An arginine held by two antibody aspartates marks this site on urease accessory protein UreE 1 from Pseudomonas syringae pv. tomato. The site also includes other arginines and the target's N-terminal strand.

Target sequence: MLILDRILGQASDPALADRLHDLSHAGQVETLSLSGSDIQRHRLRLASDRGTDCAIRLERHQQLRNGSVLMLDSQRAIVVQMQDQHYLDLLPRDSAAALELGYFAGNMHWAVRFAGDTLQIPLNGPEADYLERLAPMLADGRVRRA

Starting antibody Fv: VH: QVQLQESGPGLVKPSETLSLTCTVSGFSISDYDWHWVRQAPGKGLEWLGVIDDDGETNYNTPFTSRLTISVDTSKNQFSLKLSSVTAADTAVYYCARISSFALSHWGQGTLVTVSS VL: EIVLTQSPDFQSVTPKEKVTITCRASQSVVDNLHWYQQKPDQSPKLLIKHATELQSGIPSRFSGSGSGTDFTLTINSLEAEDAATYYCQQHSQYTLTFGQGTKLEIK

Folding the sequences together gives this model.
């Protein structure tokens, strides 16, 4: 199990980009696919796209981002790739419903985002689990799926 | 000041379980990775395993069937259990903490002798 | 499993000499190679992390170099207190491994 305990830089960094490009042409760049919730963690285990078993062990001041380089030598690189995040889109009926929905989502610790009048909930598990928690607001029409 | 202190029986009979505790003072055990390392008399250092703050463990391959590392956050302690011991398990046992990717803090070590 | 092979196993040295100890890894550890000093009846003490980074409180006569598979610990002017056993250790992958050790004695 490979230990990845430092962020060496970003794939976009000029100092790294040419070297990563050369390794990529040689088929020597591996990717770790991380969800939005996983990218916030400092300790996790997952396999790369090549099946390399990796243990991420970062100190708490370090933050993973899309494109973070965790390993780089003459033979290979390992780079973080953020998964496409799926969202549940909710539209509140009015301003009062919007406040209730915002408070509820905050209380659930969901890392929501806003698009106009729509509140978007990142899905880190089955959609049905989120809909079950939202059932009272959906049933009485305070909130609807957009 | 950060200190690690090993404790437990210094003598264990063959086929029994070796049990050690590392008591941590000066910081919270929930913030780091905690290691056990041993050294047989006159021999080199041998890594046994690690436990992290989430309770995830990694053991040195020969020990996977005999070794258990656990943590007790309420007592700020982590422990080692090695089952079915033989004379080959006679060693000084160290607990250690990783900081900045290396074993930066070590206990003083405790000798455990496996003998009838 | 990554095997670390140190050289020499033992060296008898004169004070103020330059001393070089090597560590060879069976596969690349990049720079995830650390050096420890162990004096008789004492716990190991971290000297150098990531092949080259001197640990706080360690005398500047100690230095490290190398990357990939070949690493060197150097003591530029040996002092009597440096008589000890030195270990390299890799933290590139589980299982963590140590070299077999290099014992330095003073002539």
């Amino acid at each position: 199990m490979l230990i990845l305990d430092r962020i060496l830089g970003q794939a976009s960094d000029p100092a790294l980009a040419d070297r990563l490009h050369d390794l990529s042409h040689a088929g020597q760049v591996e990717t770790l696919s991380l969800s939005g919730s996983d990218i916030q963690r400092h300790r996790l285990r997952l396999a790369s796209d090549r099946g390399t078993d990796c243990a991420i062990r970062l100190e708490r001041h370090q933050q993973l981002r899309n494109g973070s380089v965790l390993m780089l030598d003459s033979q290979r690189a390992i780079v973080v790739q953020m998964q496409d995040q799926h969202y549940l889109d909710l539209l509140p009926r009015d301003s009062a419903a919007a406040l209730e929905l915002g408070y509820f989502a905050g209380n659930m610790h969901w890392a929501v985002r806003f698009a106009g009048d729509t509140l978007q909930i990142p899905l880190n598990g089955p959609e049905a689990d989120y809909l079950e928690r939202l059932a009272p607001m959906l049933a009485d029409g305070r909130v609807r799926r957009a | 000041q950060v200190q690690l202190q090993e404790s437990g029986p210094g003598l264990v009979k063959p086929s029994e379980t070796l049990s050690l505790t590392c008591t941590v003072s000066g910081f919270s055990i929930s913030d780091y990775d905690w290691h056990w390392v041993r050294q047989a008399p006159g021999k080199g250092l041998e890594w046994l395993g690690v436990i992290d703050d989430d309770g995830e463990t990694n053991y040195n391959t020969p020990f996977t069937s005999r070794l258990t590392i656990s943590v007790d956050t309420s007592k700020n302690q982590f422990s080692l259990k090695l089952s079915s011991v033989t004379a080959a398990d006679t060693a000084v046992y160290y607990c250690a903490r990783i900081s900045s990717f290396a074993l930066s803090h070590w206990g003083q070590g405790t000798l455990v002798t496996v003998s009838s | 499993e990554i095997v670390l092979t140190q050289s020499p196993d033992f060296q008898s040295v004169t004070p103020k000499e330059k001393v070089t100890i090597t560590c060879r890894a069976s596969q690349s550890v990049v720079d995830n190679l650390h050096w420890y000093q162990q004096k008789p009846d004492q716990s190991p003490k971290l000297l150098i992390k990531h092949a080259t980074e001197l640990q706080s409180g360690i005398p500047s006569r100690f230095s490290g170099s190398g990357s990939g598979t070949d690493f060197t610990l150097t003591i530029n002017s040996l002092e009597a207190e440096d008589a000890a056993t030195y270990y390299c250790q890799q933290h590139s992958q589980y299982t963590l491994t140590f070299g077999q050790g290099t014992k330095l004695e003073i002539k």

All structures and binding effects here come from computation, not experiment. H: and L: mark heavy- and light-chain residues, numbered sequentially along each chain; target residues have no prefix. Each mutant is compared with the parent, the best design so far.

What does changing L:serine 92 to isoleucine do in CDR-L3? The mutant ranks about the same, so the parent stays. Isoleucine keeps the backbone hydrogen bond with Ile3 and adds packing against Leu2 and Met71, but the extra hydrophobic contact brings no predicted gain.

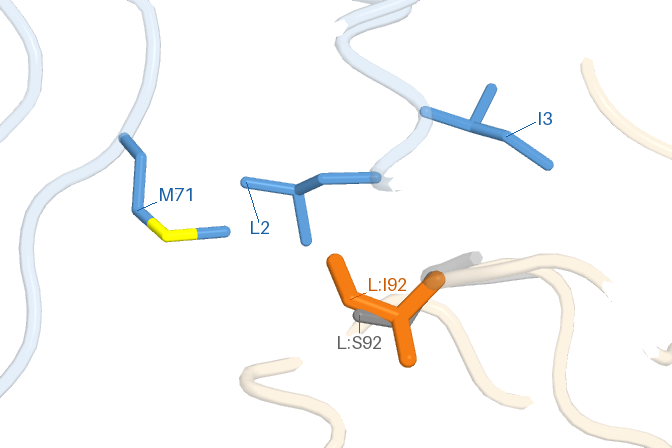
L:serine 92 (gray) to isoleucine (orange), with the target's Leu2, Ile3 and Met71 in blue. Dashes in these pictures mark polar contacts in a single prediction; some don't hold up in repeat predictions, and the text doesn't count them.

How does L:glutamine 93 to serine fare next door? The predicted effect is neutral, and glutamine remains. Both side chains only graze Met1, Leu2 and Ile3, so shortening this one probably sacrifices little.

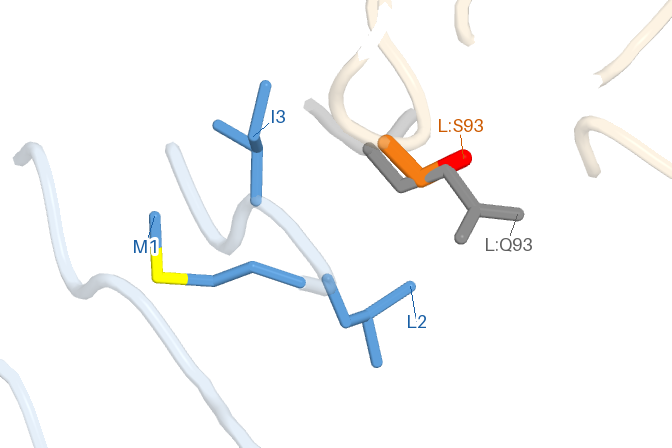
L:glutamine 93 to serine, with target residues Met1, Leu2 and Ile3.

What follows from changing H:serine 100 to aspartate in CDR-H3? This mutant ranks better and becomes the parent. The backbone hydrogen bond to Glu59 persists, although the new carboxylate sits near that residue's negative charge. These contacts do not explain the gain; an extra acid may suit the arginine-rich surface as a whole.

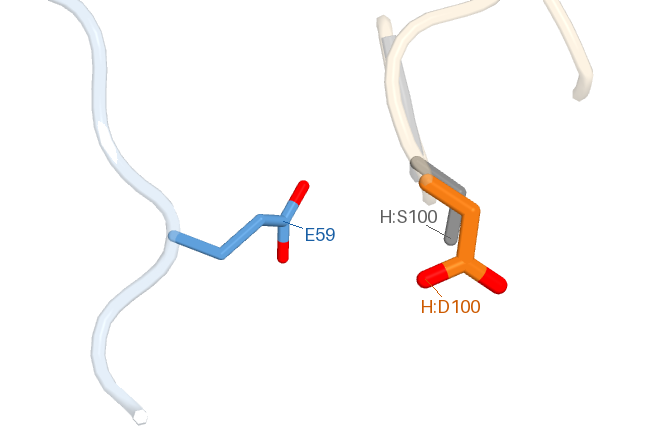
H:serine 100 to aspartate, with the target's Glu59.

What happens in CDR-L1 with L:aspartate 31 to leucine? The mutant ranks far worse and is dropped. Aspartate forms a salt bridge with Arg6, whereas with leucine the antibody cannot be placed reliably on the target. Leucine is similar in size but uncharged, which suggests that the charge pairing matters.

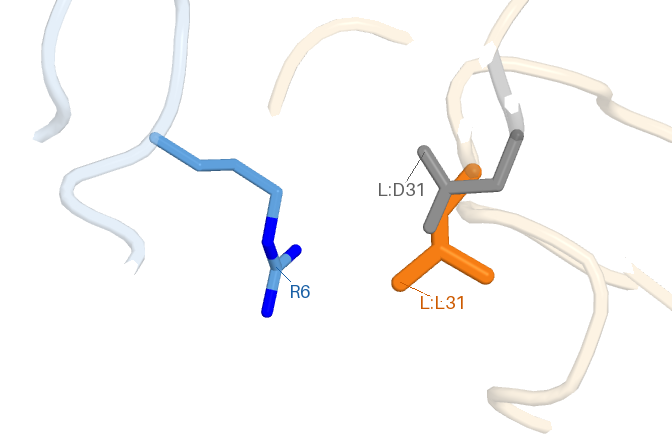
L:aspartate 31 to leucine, with the target's Arg6.

Where does H:aspartate 33 to glutamine, in CDR-H1, rank? It ranks lower, so aspartate stays. The parent's carboxylate pairs with both Arg43 and Arg57, while the neutral amide hardly reaches either. The salt bridge from H:Asp54 to Arg41 also disappears. Polarity alone seems a poor substitute for charge here.

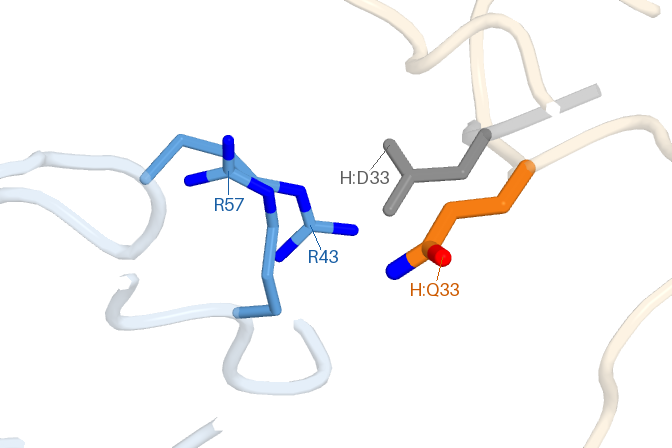
H:aspartate 33 to glutamine, with target residues Arg43 and Arg57.

What is the effect of L:serine 92 to asparagine? The predicted effect is slightly positive, and the change is carried forward. Both residues make the same backbone hydrogen bond with Ile3, leaving the small gain unexplained.

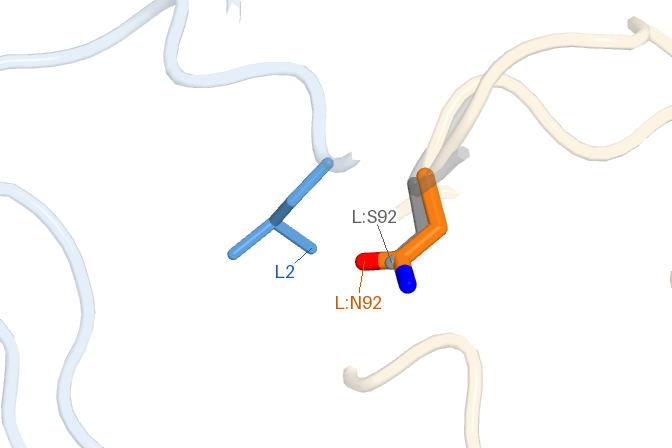
L:serine 92 to asparagine, with the target's Leu2.

How does the interface respond to L:valine 30 to leucine in CDR-L1? The modelled interface deteriorates sharply, and valine is retained. Valine rests against Asp73, and leucine reaches Met71 as well. Meanwhile, H:Asp100 loses its backbone hydrogen bond to Glu59, and H:Phe101 leaves Asp5 and Arg6. The longer side chain may shift the antibody's seating, at a cost that new salt bridges to Arg43 and Arg57 do not repay.

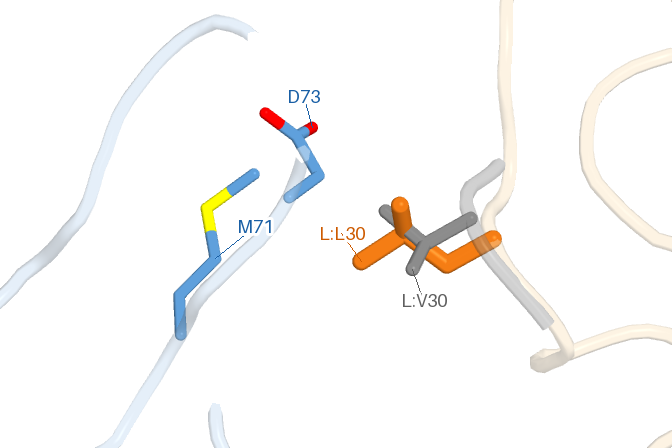
L:valine 30 to leucine, with target residues Met71 and Asp73.

What does reversing a charge, H:aspartate 100 to lysine, do? The mutant ranks worse and is set aside. Lysine preserves the backbone hydrogen bond to Glu59 but forms no salt bridge with it. Although salt bridges to Arg45 and Arg57 appear elsewhere, the result fits the idea that the site's overall positive charge matters more than one neighbouring glutamate.

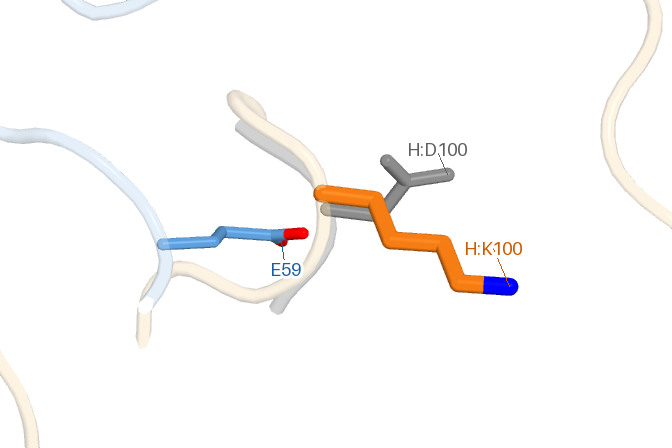
H:aspartate 100 to lysine, with the target's Glu59.

How does H:aspartate 31 to tryptophan play out in CDR-H1? The predicted effect is negative, so the parent stands. Aspartate only brushes Arg60; tryptophan lies against it and adds a backbone hydrogen bond to Arg43. Arg57 also switches partners, from H:Asp52 to H:Asp33 and H:Glu56. Removing an acid near these arginines may cost more than the ring provides.

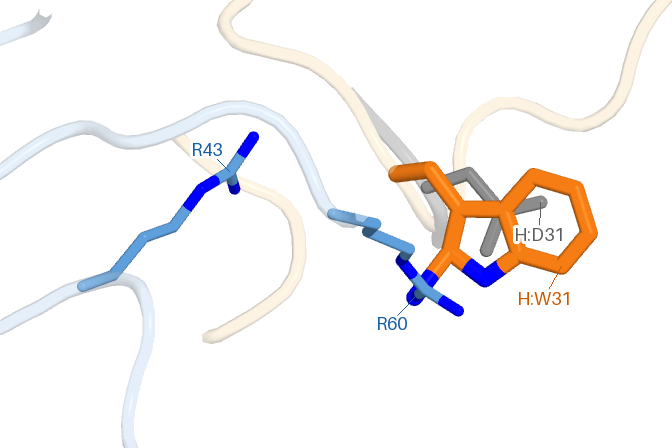
H:aspartate 31 to tryptophan, with target residues Arg43 and Arg60.

What comes of H:phenylalanine 101 to glycine in CDR-H3? The modelled interface improves, making this mutant the parent. The ring's packing against Asp5 and Arg6 is gone, and glycine scarcely meets Asp5, but H:Asp33 gains a salt bridge with Arg57. That bridge also appears in lower-ranking mutants, so it is unlikely to be the whole reason. Less bulk or a more flexible loop may help neighbouring residues settle.

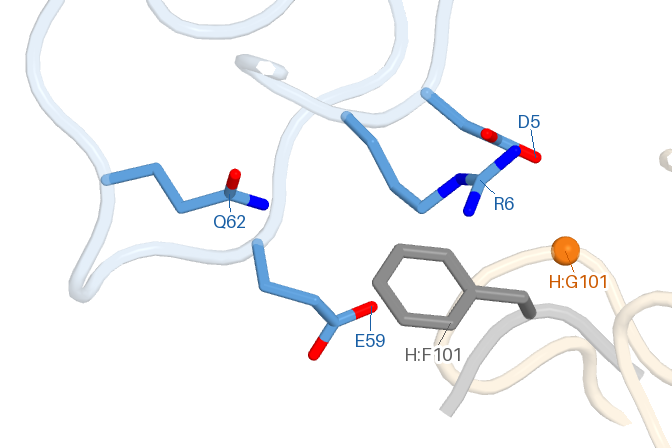
H:phenylalanine 101 to glycine, with target residues Asp5, Arg6, Glu59 and Gln62.

How does L:glutamine 93 to methionine compare with this parent? It ranks far lower and is discarded. Glutamine has only glancing contact with Met1, Leu2 and Ile3, yet methionine leaves the complex without a dependable predicted arrangement. The contacts do not explain this. Since serine is tolerated in an earlier parent, the position may prefer a polar side chain.

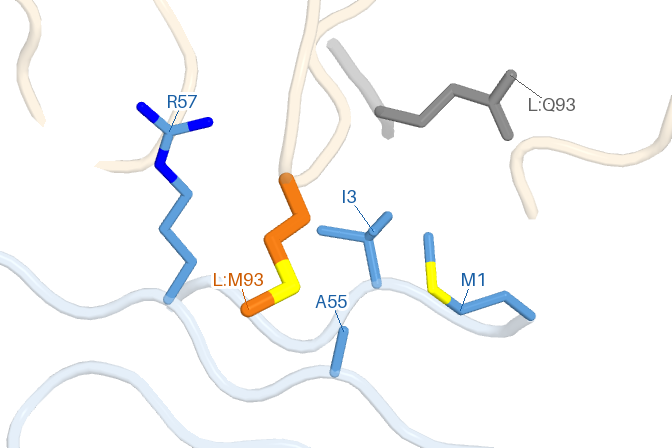
L:glutamine 93 to methionine, with the parent overlaid on the new pose and target residues Met1, Ile3, Ala55 and Arg57.

And what of L:asparagine 92 to methionine? The ranking is essentially unchanged, and asparagine stays. Like isoleucine, methionine keeps the backbone bond with Ile3 and settles against Leu2 and Met71. Any benefit may be offset as L:Val30 leaves Asp73 and L:His50 loses its hydrogen bond to Arg6.

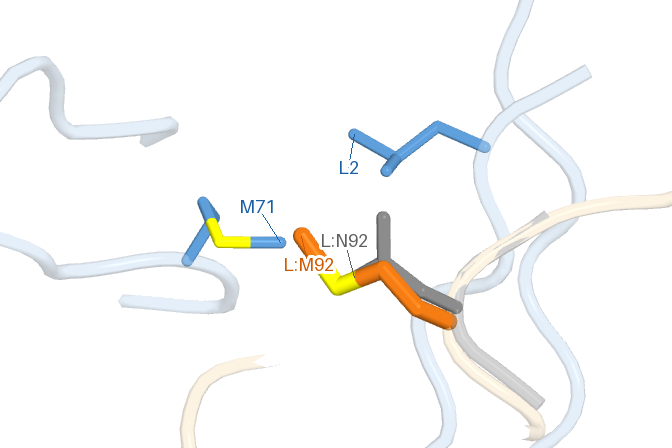
L:asparagine 92 to methionine, with target residues Leu2 and Met71.

What does H:aspartate 53 to valine do in CDR-H2? The mutant ranks worse, so the change is not kept. Aspartate forms a salt bridge with Arg43, while valine finds no lasting partner. The L:Val30 contact with Asp73 and the L:His50 hydrogen bond to Arg6 also go. Once more, an arginine appears to favor an acidic partner.

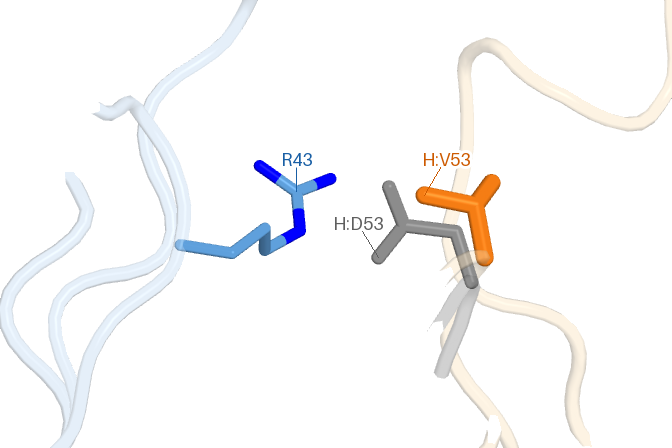
H:aspartate 53 to valine, with the target's Arg43.

What happens with L:asparagine 92 to serine, which restores the starting residue? The predicted effect is negative, and asparagine is retained. The backbone bond with Ile3 survives; elsewhere, H:Tyr32 meets Glu59 and H:Asp52 loses its salt bridge with Arg57. The result agrees with the earlier preference for asparagine, though the local contacts still offer no reason.

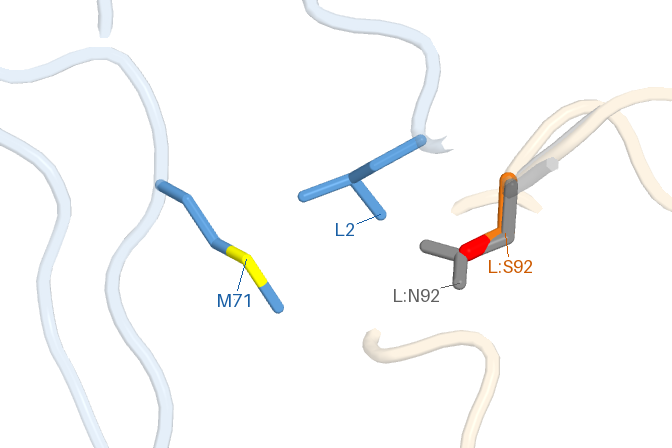
L:asparagine 92 to serine, with target residues Leu2 and Met71.

How does L:tyrosine 94 to tryptophan fare in CDR-L3? The modelled interface deteriorates greatly, so tyrosine stays. Both residues bond to the Met1 backbone and lie against Met1 and Ile3, and tryptophan also reaches Arg57. However, H:Asp53 loses its salt bridge with Arg43 and L:Val30 parts from Asp73, suggesting that the larger ring displaces both chains.

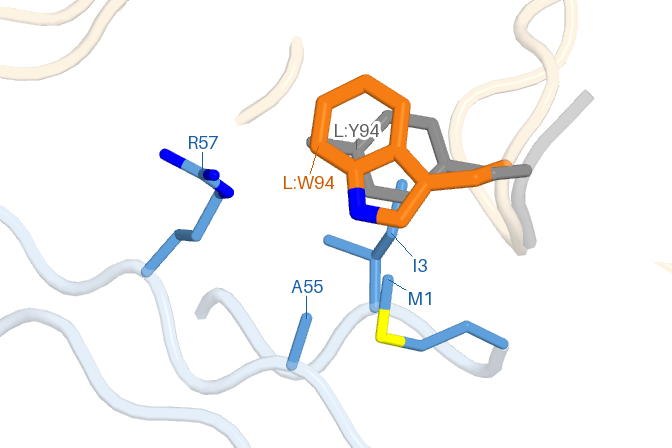
L:tyrosine 94 to tryptophan, with target residues Met1, Ile3, Ala55 and Arg57.

The best design combines H:serine 100 to aspartate, L:serine 92 to asparagine and H:phenylalanine 101 to glycine. It ranks far better than the start, and its interface is predicted with moderate confidence.

Final antibody Fv: VH: QVQLQESGPGLVKPSETLSLTCTVSGFSISDYDWHWVRQAPGKGLEWLGVIDDDGETNYNTPFTSRLTISVDTSKNQFSLKLSSVTAADTAVYYCARISDGALSHWGQGTLVTVSS VL: EIVLTQSPDFQSVTPKEKVTITCRASQSVVDNLHWYQQKPDQSPKLLIKHATELQSGIPSRFSGSGSGTDFTLTINSLEAEDAATYYCQQHNQYTLTFGQGTKLEIK

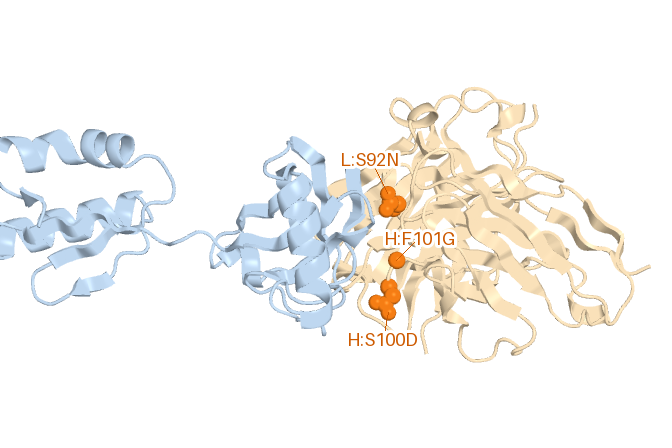
The whole final complex, with the target pale blue, the antibody pale orange and the side chains that differ from the start as orange spheres.

What, then, does this target want from a binder? The predictions favor acids facing its arginines: H:Asp33 with Arg43 and Arg57, H:Asp53 with Arg43, H:Asp31 with Arg60, and especially L:Asp31 with Arg6. H:Asp52 and H:Asp54 add salt bridges to Arg57 and Arg41, though neither is tested by a change. In CDR-H3, aspartate is favored at H:100 and glycine over phenylalanine at H:101.

Along the target's N-terminal strand, L:Asn92 and L:Tyr94 supply backbone hydrogen bonds, while L:His91 contacts Ile3 and Asp5. Asparagine is preferred to serine at L:92, where hydrophobic packing brings no clear gain, and L:93 appears to suit a polar residue. The predictions argue against removing the arginine-facing acids, placing lysine at H:100 or methionine at L:93, and enlarging L:Val30 or L:Tyr94, even when the bigger side chain touches more of the target.